Engineer: The site centres on a phenylalanine on a helix of the target, a 3-oxoacyl-[acyl-carrier-protein] reductase from a Deltaproteobacteria bacterium. The binder is a nanobody, numbered sequentially along its chain.

The target is: MIARSKDGEIKKMSLANWQAVIDVNLTGSFLCGREFFVKLLEQKKPGVCINISSLSRSGNMGQSNYTATKAGVAEMTVTWAKEMARHGIRVAAIAPGYINTEMTSAIREDVKQKIIDQIPLKRMGEPNEISHSVFYILENDYFTGRVIECDGGFRI

The starting nanobody is: QVQLVESGGGSVQAGGSLRLSCAASGRFFSVLFMAWFRQAPGKERENVAVISSDGGSTYYAESVKGRFTISRDNAKNTVYLQMNSLKPEDTAVYYCAATPLLTSDFRSPKSYLYWGQGTQVTVSS

The two are predicted to dock like this:
Amino acid sequence: MIARSKDGEIKKMSLANWQAVIDVNLTGSFLCGREFFVKLLEQKKPGVCINISSLSRSGNMGQSNYTATKAGVAEMTVTWAKEMARHGIRVAAIAPGYINTEMTSAIREDVKQKIIDQIPLKRMGEPNEISHSVFYILENDYFTGRVIECDGGFRI
Amino acid sequence: QVQLVESGGGSVQAGGSLRLSCAASGRFFSVLFMAWFRQAPGKERENVAVISSDGGSTYYAESVKGRFTISRDNAKNTVYLQMNSLKPEDTAVYYCAATPLLTSDFRSPKSYLYWGQGTQVTVSS
Repeated sequence: MIARSKDGEIKKMSLANWQAVIDVNLTGSFLCGREFFVKLLEQKKPGVCINISSLSRSGNMGQSNYTATKAGVAEMTVTWAKEMARHGIRVAAIAPGYINTEMTSAIREDVKQKIIDQIPLKRMGEPNEISHSVFYILENDYFTGRVIECDGGFRI
Repeated sequence: QVQLVESGGGSVQAGGSLRLSCAASGRFFSVLFMAWFRQAPGKERENVAVISSDGGSTYYAESVKGRFTISRDNAKNTVYLQMNSLKPEDTAVYYCAATPLLTSDFRSPKSYLYWGQGTQVTVSS
């Protein structure tokens, strides 16, 4: 079976493809976050929740489902941070840009170059450059309720 | 921010065993995915094993599966690589690596943020 993307322009996006992405990305984030917070509250322990959004949270052609989930994750971060702050629990997010991965290495070179041309730093990021932002959040006790956009300056 | 120090390398005859250790500094060991990589002379650095932050999931390269075991002790901030039935082909510098965020590209060195300086393992025939 061809592992087709669940992307597609809105006129061709099936409800099944919409729901599959919602279930994994949005509902899954909610369930994981809720379980994490309930445990910490029961134990009266501080903690940090770090969500992964995307530069696509601001809209991208053919990504109605993905954009909705990533925008939702980004804004749930703010709500959760407000609710959890008095319990010593911080909640933050990272919105990566285009990152060198097996998925992006499969993109045709001409398409990849057009993407890179739109990135001010003129390259894709590396996975450990996103990991660096994770550690910034872990180590900065004043950082909560915000999204780090780590995307090489890319604008949609 | 995280320092990784490997130990336990050395020389051994084929069929022997060694246990590598990697001690990590810092207060965030329990959130780190830990991995072992190795690099033989003239070859690219390759992934050997990966262990999840809680120790619940592991991955092994096909060339070492069944012979090597990765484990961790979060109370001691240490990850281990037990290497049994060693072969001359296992001769390499072994590196400990760490990252707080692991993706499907977990075999790539570019997925890991922190690295040790390496420890030499030499297997004689």

Analyst: That is the target's Phe135, and the binder's N-terminus, CDR1 and CDR3 gather around it. Every structure and binding change here is a computational prediction, not an observation.

Engineer: In CDR1, the binder's Phe28 rests on the target's Phe135, Leu138 and Glu139. Is Phe28Leu likely to harm binding?

Analyst: No, it is likely neutral. Leucine reaches the same residues, so an aromatic ring seems dispensable. Phe28 stays.

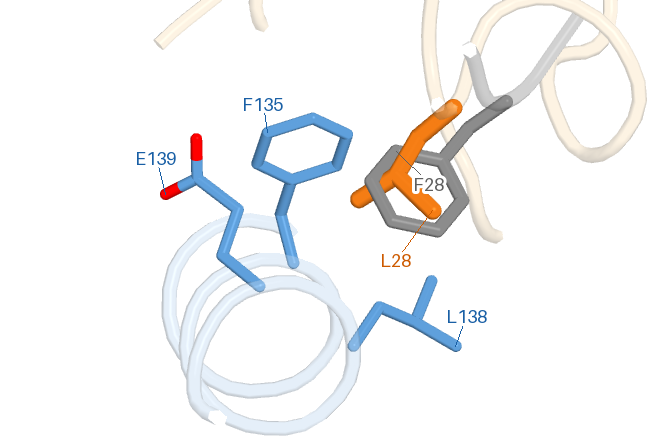
Phe28Leu beside Phe135, Leu138 and Glu139, with the old side chain gray, the new one orange and target residues blue. Throughout, dashed lines are the polar contacts of just the one model drawn; the text goes by what most predictions agree on, which may be fewer bonds.

Engineer: Pro100 in CDR3 lies against the target's Ser131, Val134 and Phe135. Tell me plainly whether Pro100Thr helps or harms.

Analyst: It is predicted to help. Threonine keeps the packing on Val134 and Phe135 and hydrogen-bonds to the Ser131 backbone. A small branched side chain may suit this helix face better than proline's rigid ring. This becomes the best design so far.

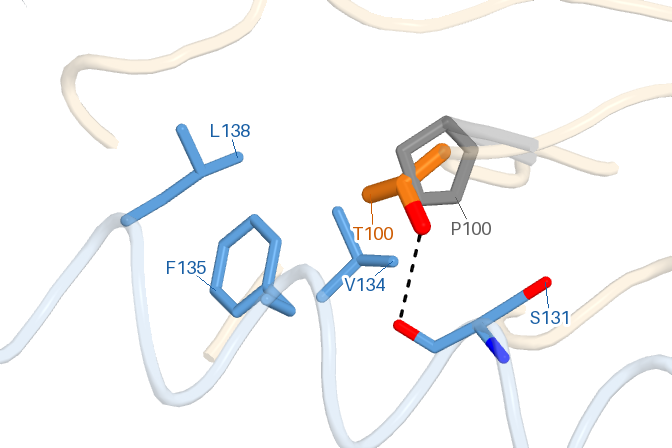
Pro100Thr with the target's Ser131, Val134, Phe135 and Leu138.

Engineer: Back at Phe28, on the target's Phe135, Leu138 and Glu139, might Phe28Met bind more poorly?

Analyst: Yes, much poorer binding is expected. Methionine misses Glu139, and the binder's Arg27 loses a salt bridge to the target's Asp141. Since leucine is tolerated, methionine's flexible, unbranched shape may be what fails to steady the loop. Phe28 stays.

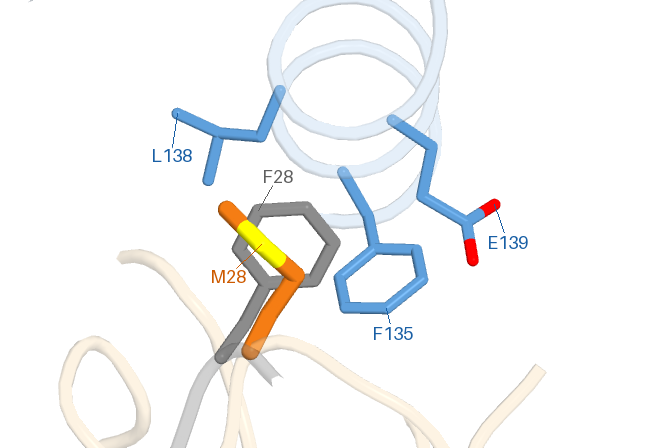
Phe28Met with the target's Phe135, Leu138 and Glu139.

Engineer: Thr100 bonds to the target's Ser131 and touches Val134 and Phe135. Would Thr100Val leave binding unaffected?

Analyst: Yes, essentially unaffected in the model. Valine has threonine's shape without the hydroxyl, and packs against the same residues. That suggests shape matters more than the hydrogen bond, though small packing gains elsewhere in CDR3 may compensate. Thr100 is kept.

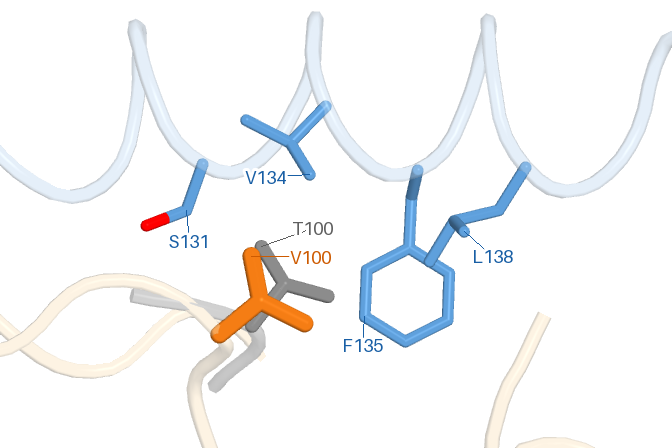
Thr100Val with the target's Ser131, Val134, Phe135 and Leu138.

Engineer: Leu113 in CDR3 leans on the target's His132. Is Leu113Ala likely to hurt the interaction?

Analyst: Yes, it likely does. The binder shifts, bringing alanine against the target's Pro127 and Asn128. The binder's Arg27 loses its salt bridge, and its Thr99 loses a hydrogen bond to the target's Ser131. Leucine's bulk probably holds the pose, so it stays.

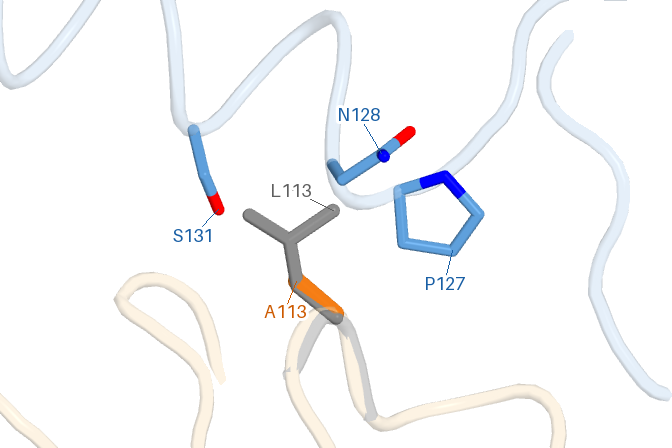
Leu113Ala with the target's Pro127, Asn128 and Ser131, the old binder laid onto the new pose.

Engineer: The binder's Pro109 only grazes the target's Asn128. Give a verdict on Pro109Lys: tighter, looser or the same?

Analyst: The same, by prediction. Lysine is equally peripheral, so its charge apparently finds no partner. Pro109 remains.

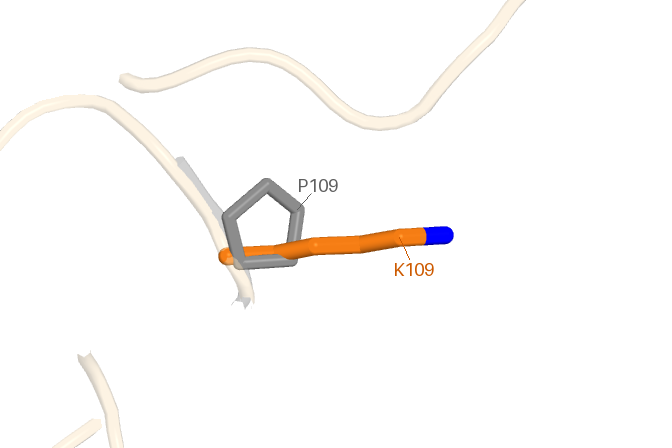
Pro109Lys, with no target residue near enough to be drawn.

Engineer: Arg27 in CDR1 forms that salt bridge with the target's Asp141. Is Arg27His likely to be harmful?

Analyst: Yes, likely very harmful. Histidine makes no lasting contact, and the binder shifts. Being shorter and mostly uncharged, it is probably a poor match for the acidic Glu139 and Asp141. Arg27 stays.

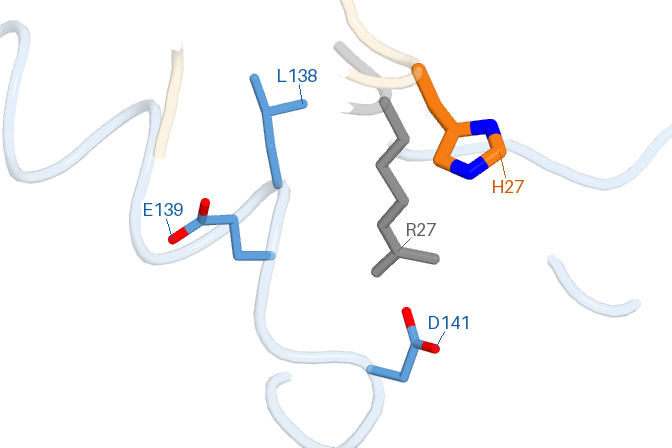
Arg27His with the target's Leu138, Glu139 and Asp141.

Engineer: Lys110 in CDR3 lies along the target's Glu126, and its backbone hydrogen-bonds to Asn128. Does Lys110Trp help or harm?

Analyst: It is predicted to harm greatly. The variant has no reliable placement on the target, so its contacts can't explain why. Perhaps a bulky, neutral ring beside Glu126 dislodges the backbone from Asn128. Lys110 is retained.

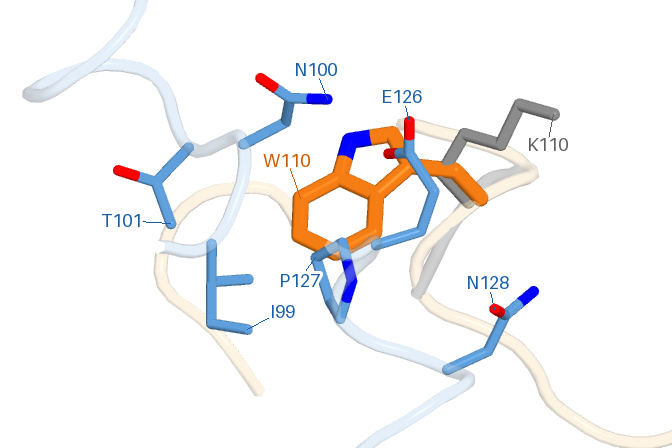
Lys110Trp, laid onto the earlier pose, with the target's Ile99, Asn100, Thr101, Glu126, Pro127 and Asn128.

Engineer: Tyr114 in CDR3 sits against the target's Phe135. Might Tyr114Pro bind more poorly?

Analyst: Yes, poorer binding is expected. Proline still touches Phe135, but the binder's Phe28 no longer does. Despite new contacts from its Leu32 and Thr100, the cluster around Phe135 probably suffers from losing an aromatic ring and constraining the backbone. The mutation is dropped.

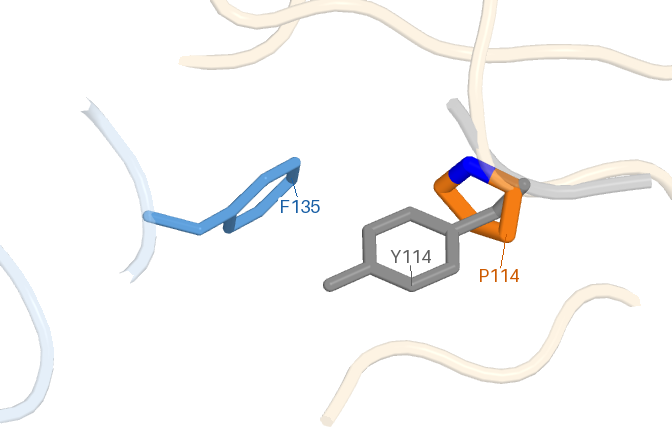
Tyr114Pro with the target's Phe135.

Engineer: Returning to Leu113, on the target's His132, would Leu113Tyr leave binding unaffected?

Analyst: No, predicted binding drops. Tyrosine hydrogen-bonds to His132 and also reaches Asn128 and Phe135. However, the binder's Val2 and Phe28 come off Phe135, and its Thr100 loses the bond to Ser131. The larger ring seems to gain contacts at its neighbours' expense. Leucine stays.

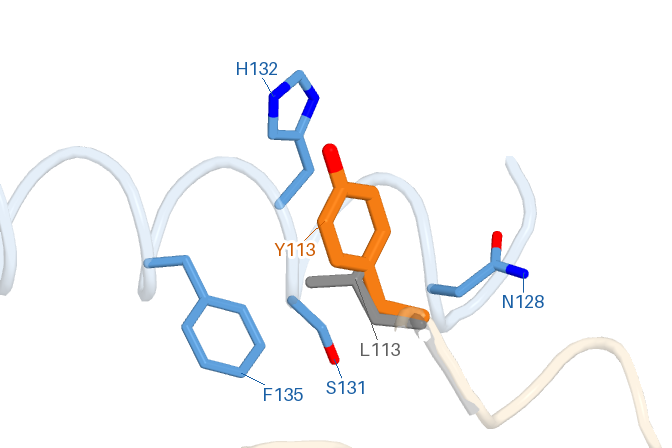
Leu113Tyr with the target's Asn128, Ser131, His132 and Phe135.

Engineer: Could you tell me whether Tyr114Phe, at the tyrosine resting on the target's Phe135, is likely to hurt?

Analyst: No, it should actually help. The ring still meets Phe135, so the contacts don't explain the gain. Possibly the hydroxyl is costly to bury without a bonding partner. The best design so far now carries Pro100Thr + Tyr114Phe.

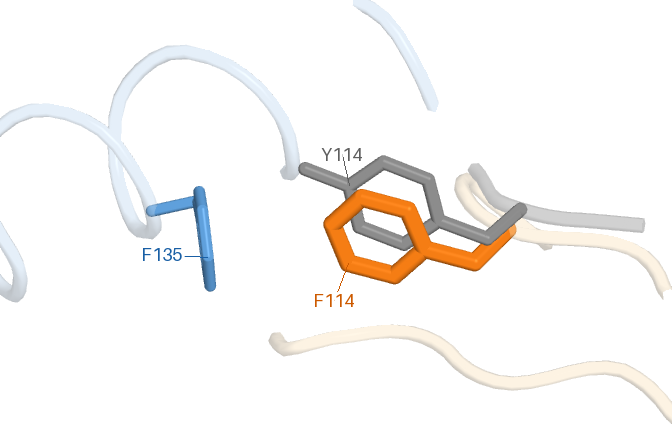
Tyr114Phe with the target's Phe135.

Engineer: In that design, Thr100 still bonds to the target's Ser131 and touches Val134 and Phe135. Is Thr100Phe tighter, looser or the same?

Analyst: Far looser, the model says. Phenylalanine keeps those neighbours, bonds to Ser131 through its own backbone and reaches Leu138, so the contacts alone don't account for it. As threonine and valine both do well, the ring is probably too large. Thr100 stays.

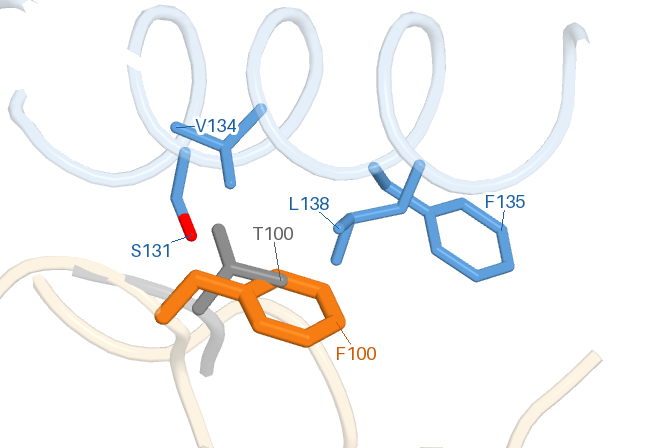
Thr100Phe with the target's Ser131, Val134, Phe135 and Leu138.

Engineer: With Phe114 beside it, Leu113 touches the target's Ser131, His132 and Phe135. Is Leu113Tyr likely to be harmful in this setting?

Analyst: Yes, likely very harmful. Tyrosine packs against His132 and again hydrogen-bonds to it, but gives up Ser131 and Phe135. With alanine also unfavourable, this spot seems to need a medium-sized hydrophobic side chain. Leu113 is kept.

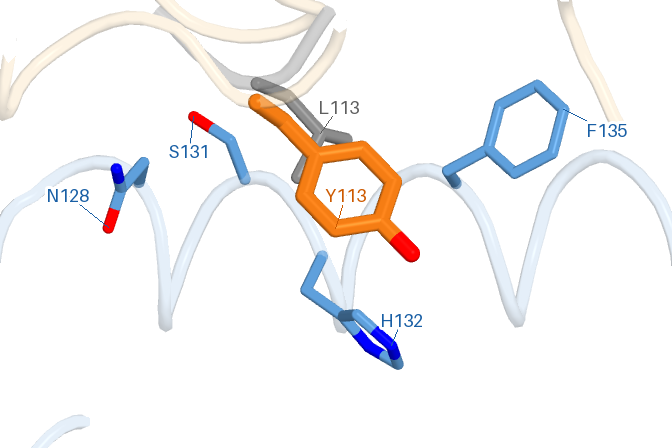
Leu113Tyr in the Phe114 design, with the target's Asn128, Ser131, His132 and Phe135.

Engineer: Leu101 in CDR3 lightly brushes the target's Ile52, Ile130, Ser131 and Val134. Does Leu101Ala help or harm?

Analyst: It harms predicted binding. Alanine stays only faintly in touch with Ser131, and the binder's Asp105 comes off the target's Thr101. Even loose cover of this hydrophobic patch may count, or leucine may support the loop. Leu101 stays.

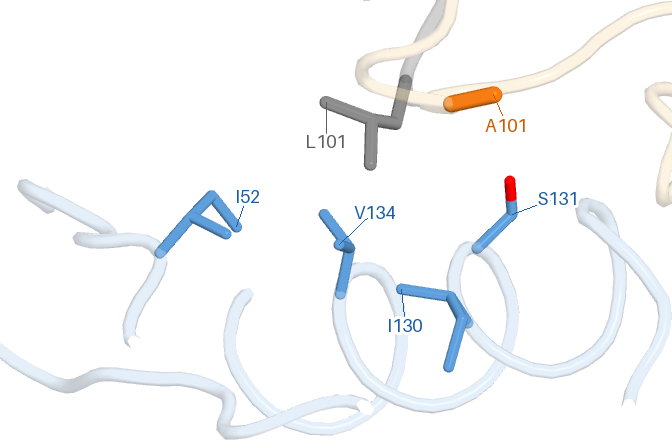
Leu101Ala with the target's Ile52, Ile130, Ser131 and Val134.

Engineer: In the best design so far, Arg27 only skims the target's Glu139 and Asp141. Might Arg27Lys bind more poorly?

Analyst: No, binding should be similar, although lysine makes no persistent contact. Set against histidine in the earlier design, this suggests that a long, positive side chain near the acidic patch matters more than a fixed salt bridge. Arg27 remains.

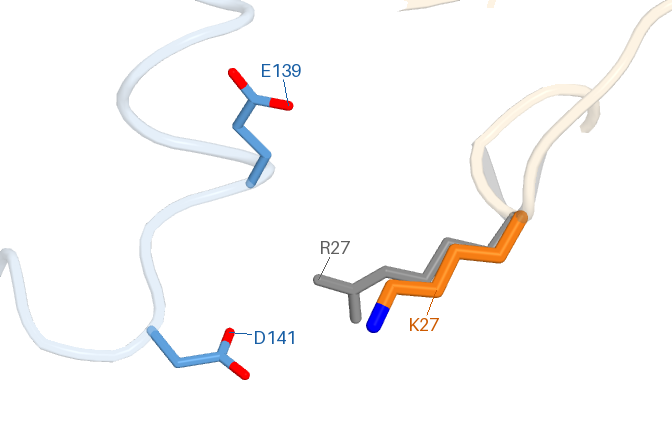
Arg27Lys with the target's Glu139 and Asp141.

Engineer: Ser111 in CDR3 makes glancing contact with the target's Pro127, Asn128 and Ser131. Would Ser111Gly leave binding unaffected?

Analyst: No, binding is expected to drop. The contacts are unchanged and offer no explanation. Glycine may loosen the backbone between the binder's Lys110 and Tyr112, which both hydrogen-bond to the target's Asn128. Serine stays.

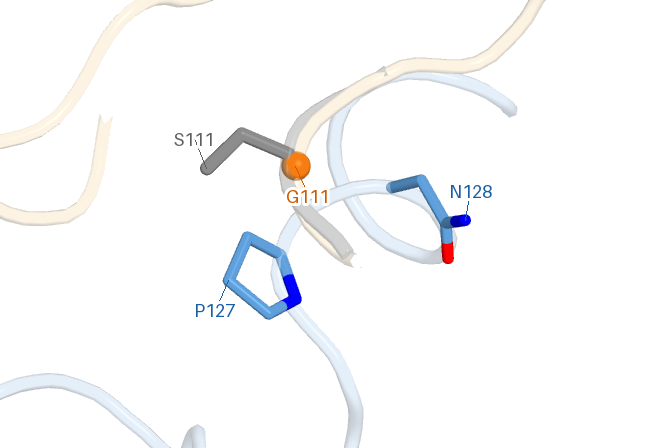
Ser111Gly with the target's Pro127 and Asn128.

Engineer: Which design comes out best overall?

Analyst: Pro100Thr + Tyr114Phe, which is predicted to bind far better than the start, with moderate confidence in its modelled interface.

Its sequence is: QVQLVESGGGSVQAGGSLRLSCAASGRFFSVLFMAWFRQAPGKERENVAVISSDGGSTYYAESVKGRFTISRDNAKNTVYLQMNSLKPEDTAVYYCAATTLLTSDFRSPKSYLFWGQGTQVTVSS

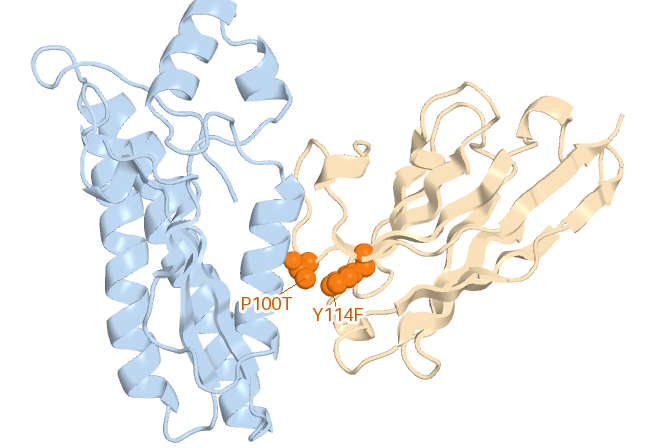
The final complex, with the target pale blue, the binder pale orange and the side chains that differ from the start as orange spheres.

Engineer: So what does this target want from a binder?

Analyst: The predictions favour a snug, largely hydrophobic cluster around the target's Phe135, formed by the binder's Gln1, Val2, Phe28, Thr100, Leu113 and Phe114. They prefer phenylalanine or leucine at 28, a small branched residue at 100, leucine at 113 and phenylalanine at 114.

Around that cluster, the binder's Thr99 and Thr100 hydrogen-bond to the target's Ser131, the backbones of its Lys110 and Tyr112 to Asn128, and its Asp105 to the Glu102 backbone. The predictions also favour arginine or lysine at 27, and keeping the binder's Leu101, Lys110 and Ser111, while 109 accepts proline or lysine.

They disfavour large rings at 100, 110 and 113, alanine at 101 or 113, histidine at 27, methionine at 28, glycine at 111 and proline at 114. On this surface, fit appears to count for more than an added contact or hydrogen bond.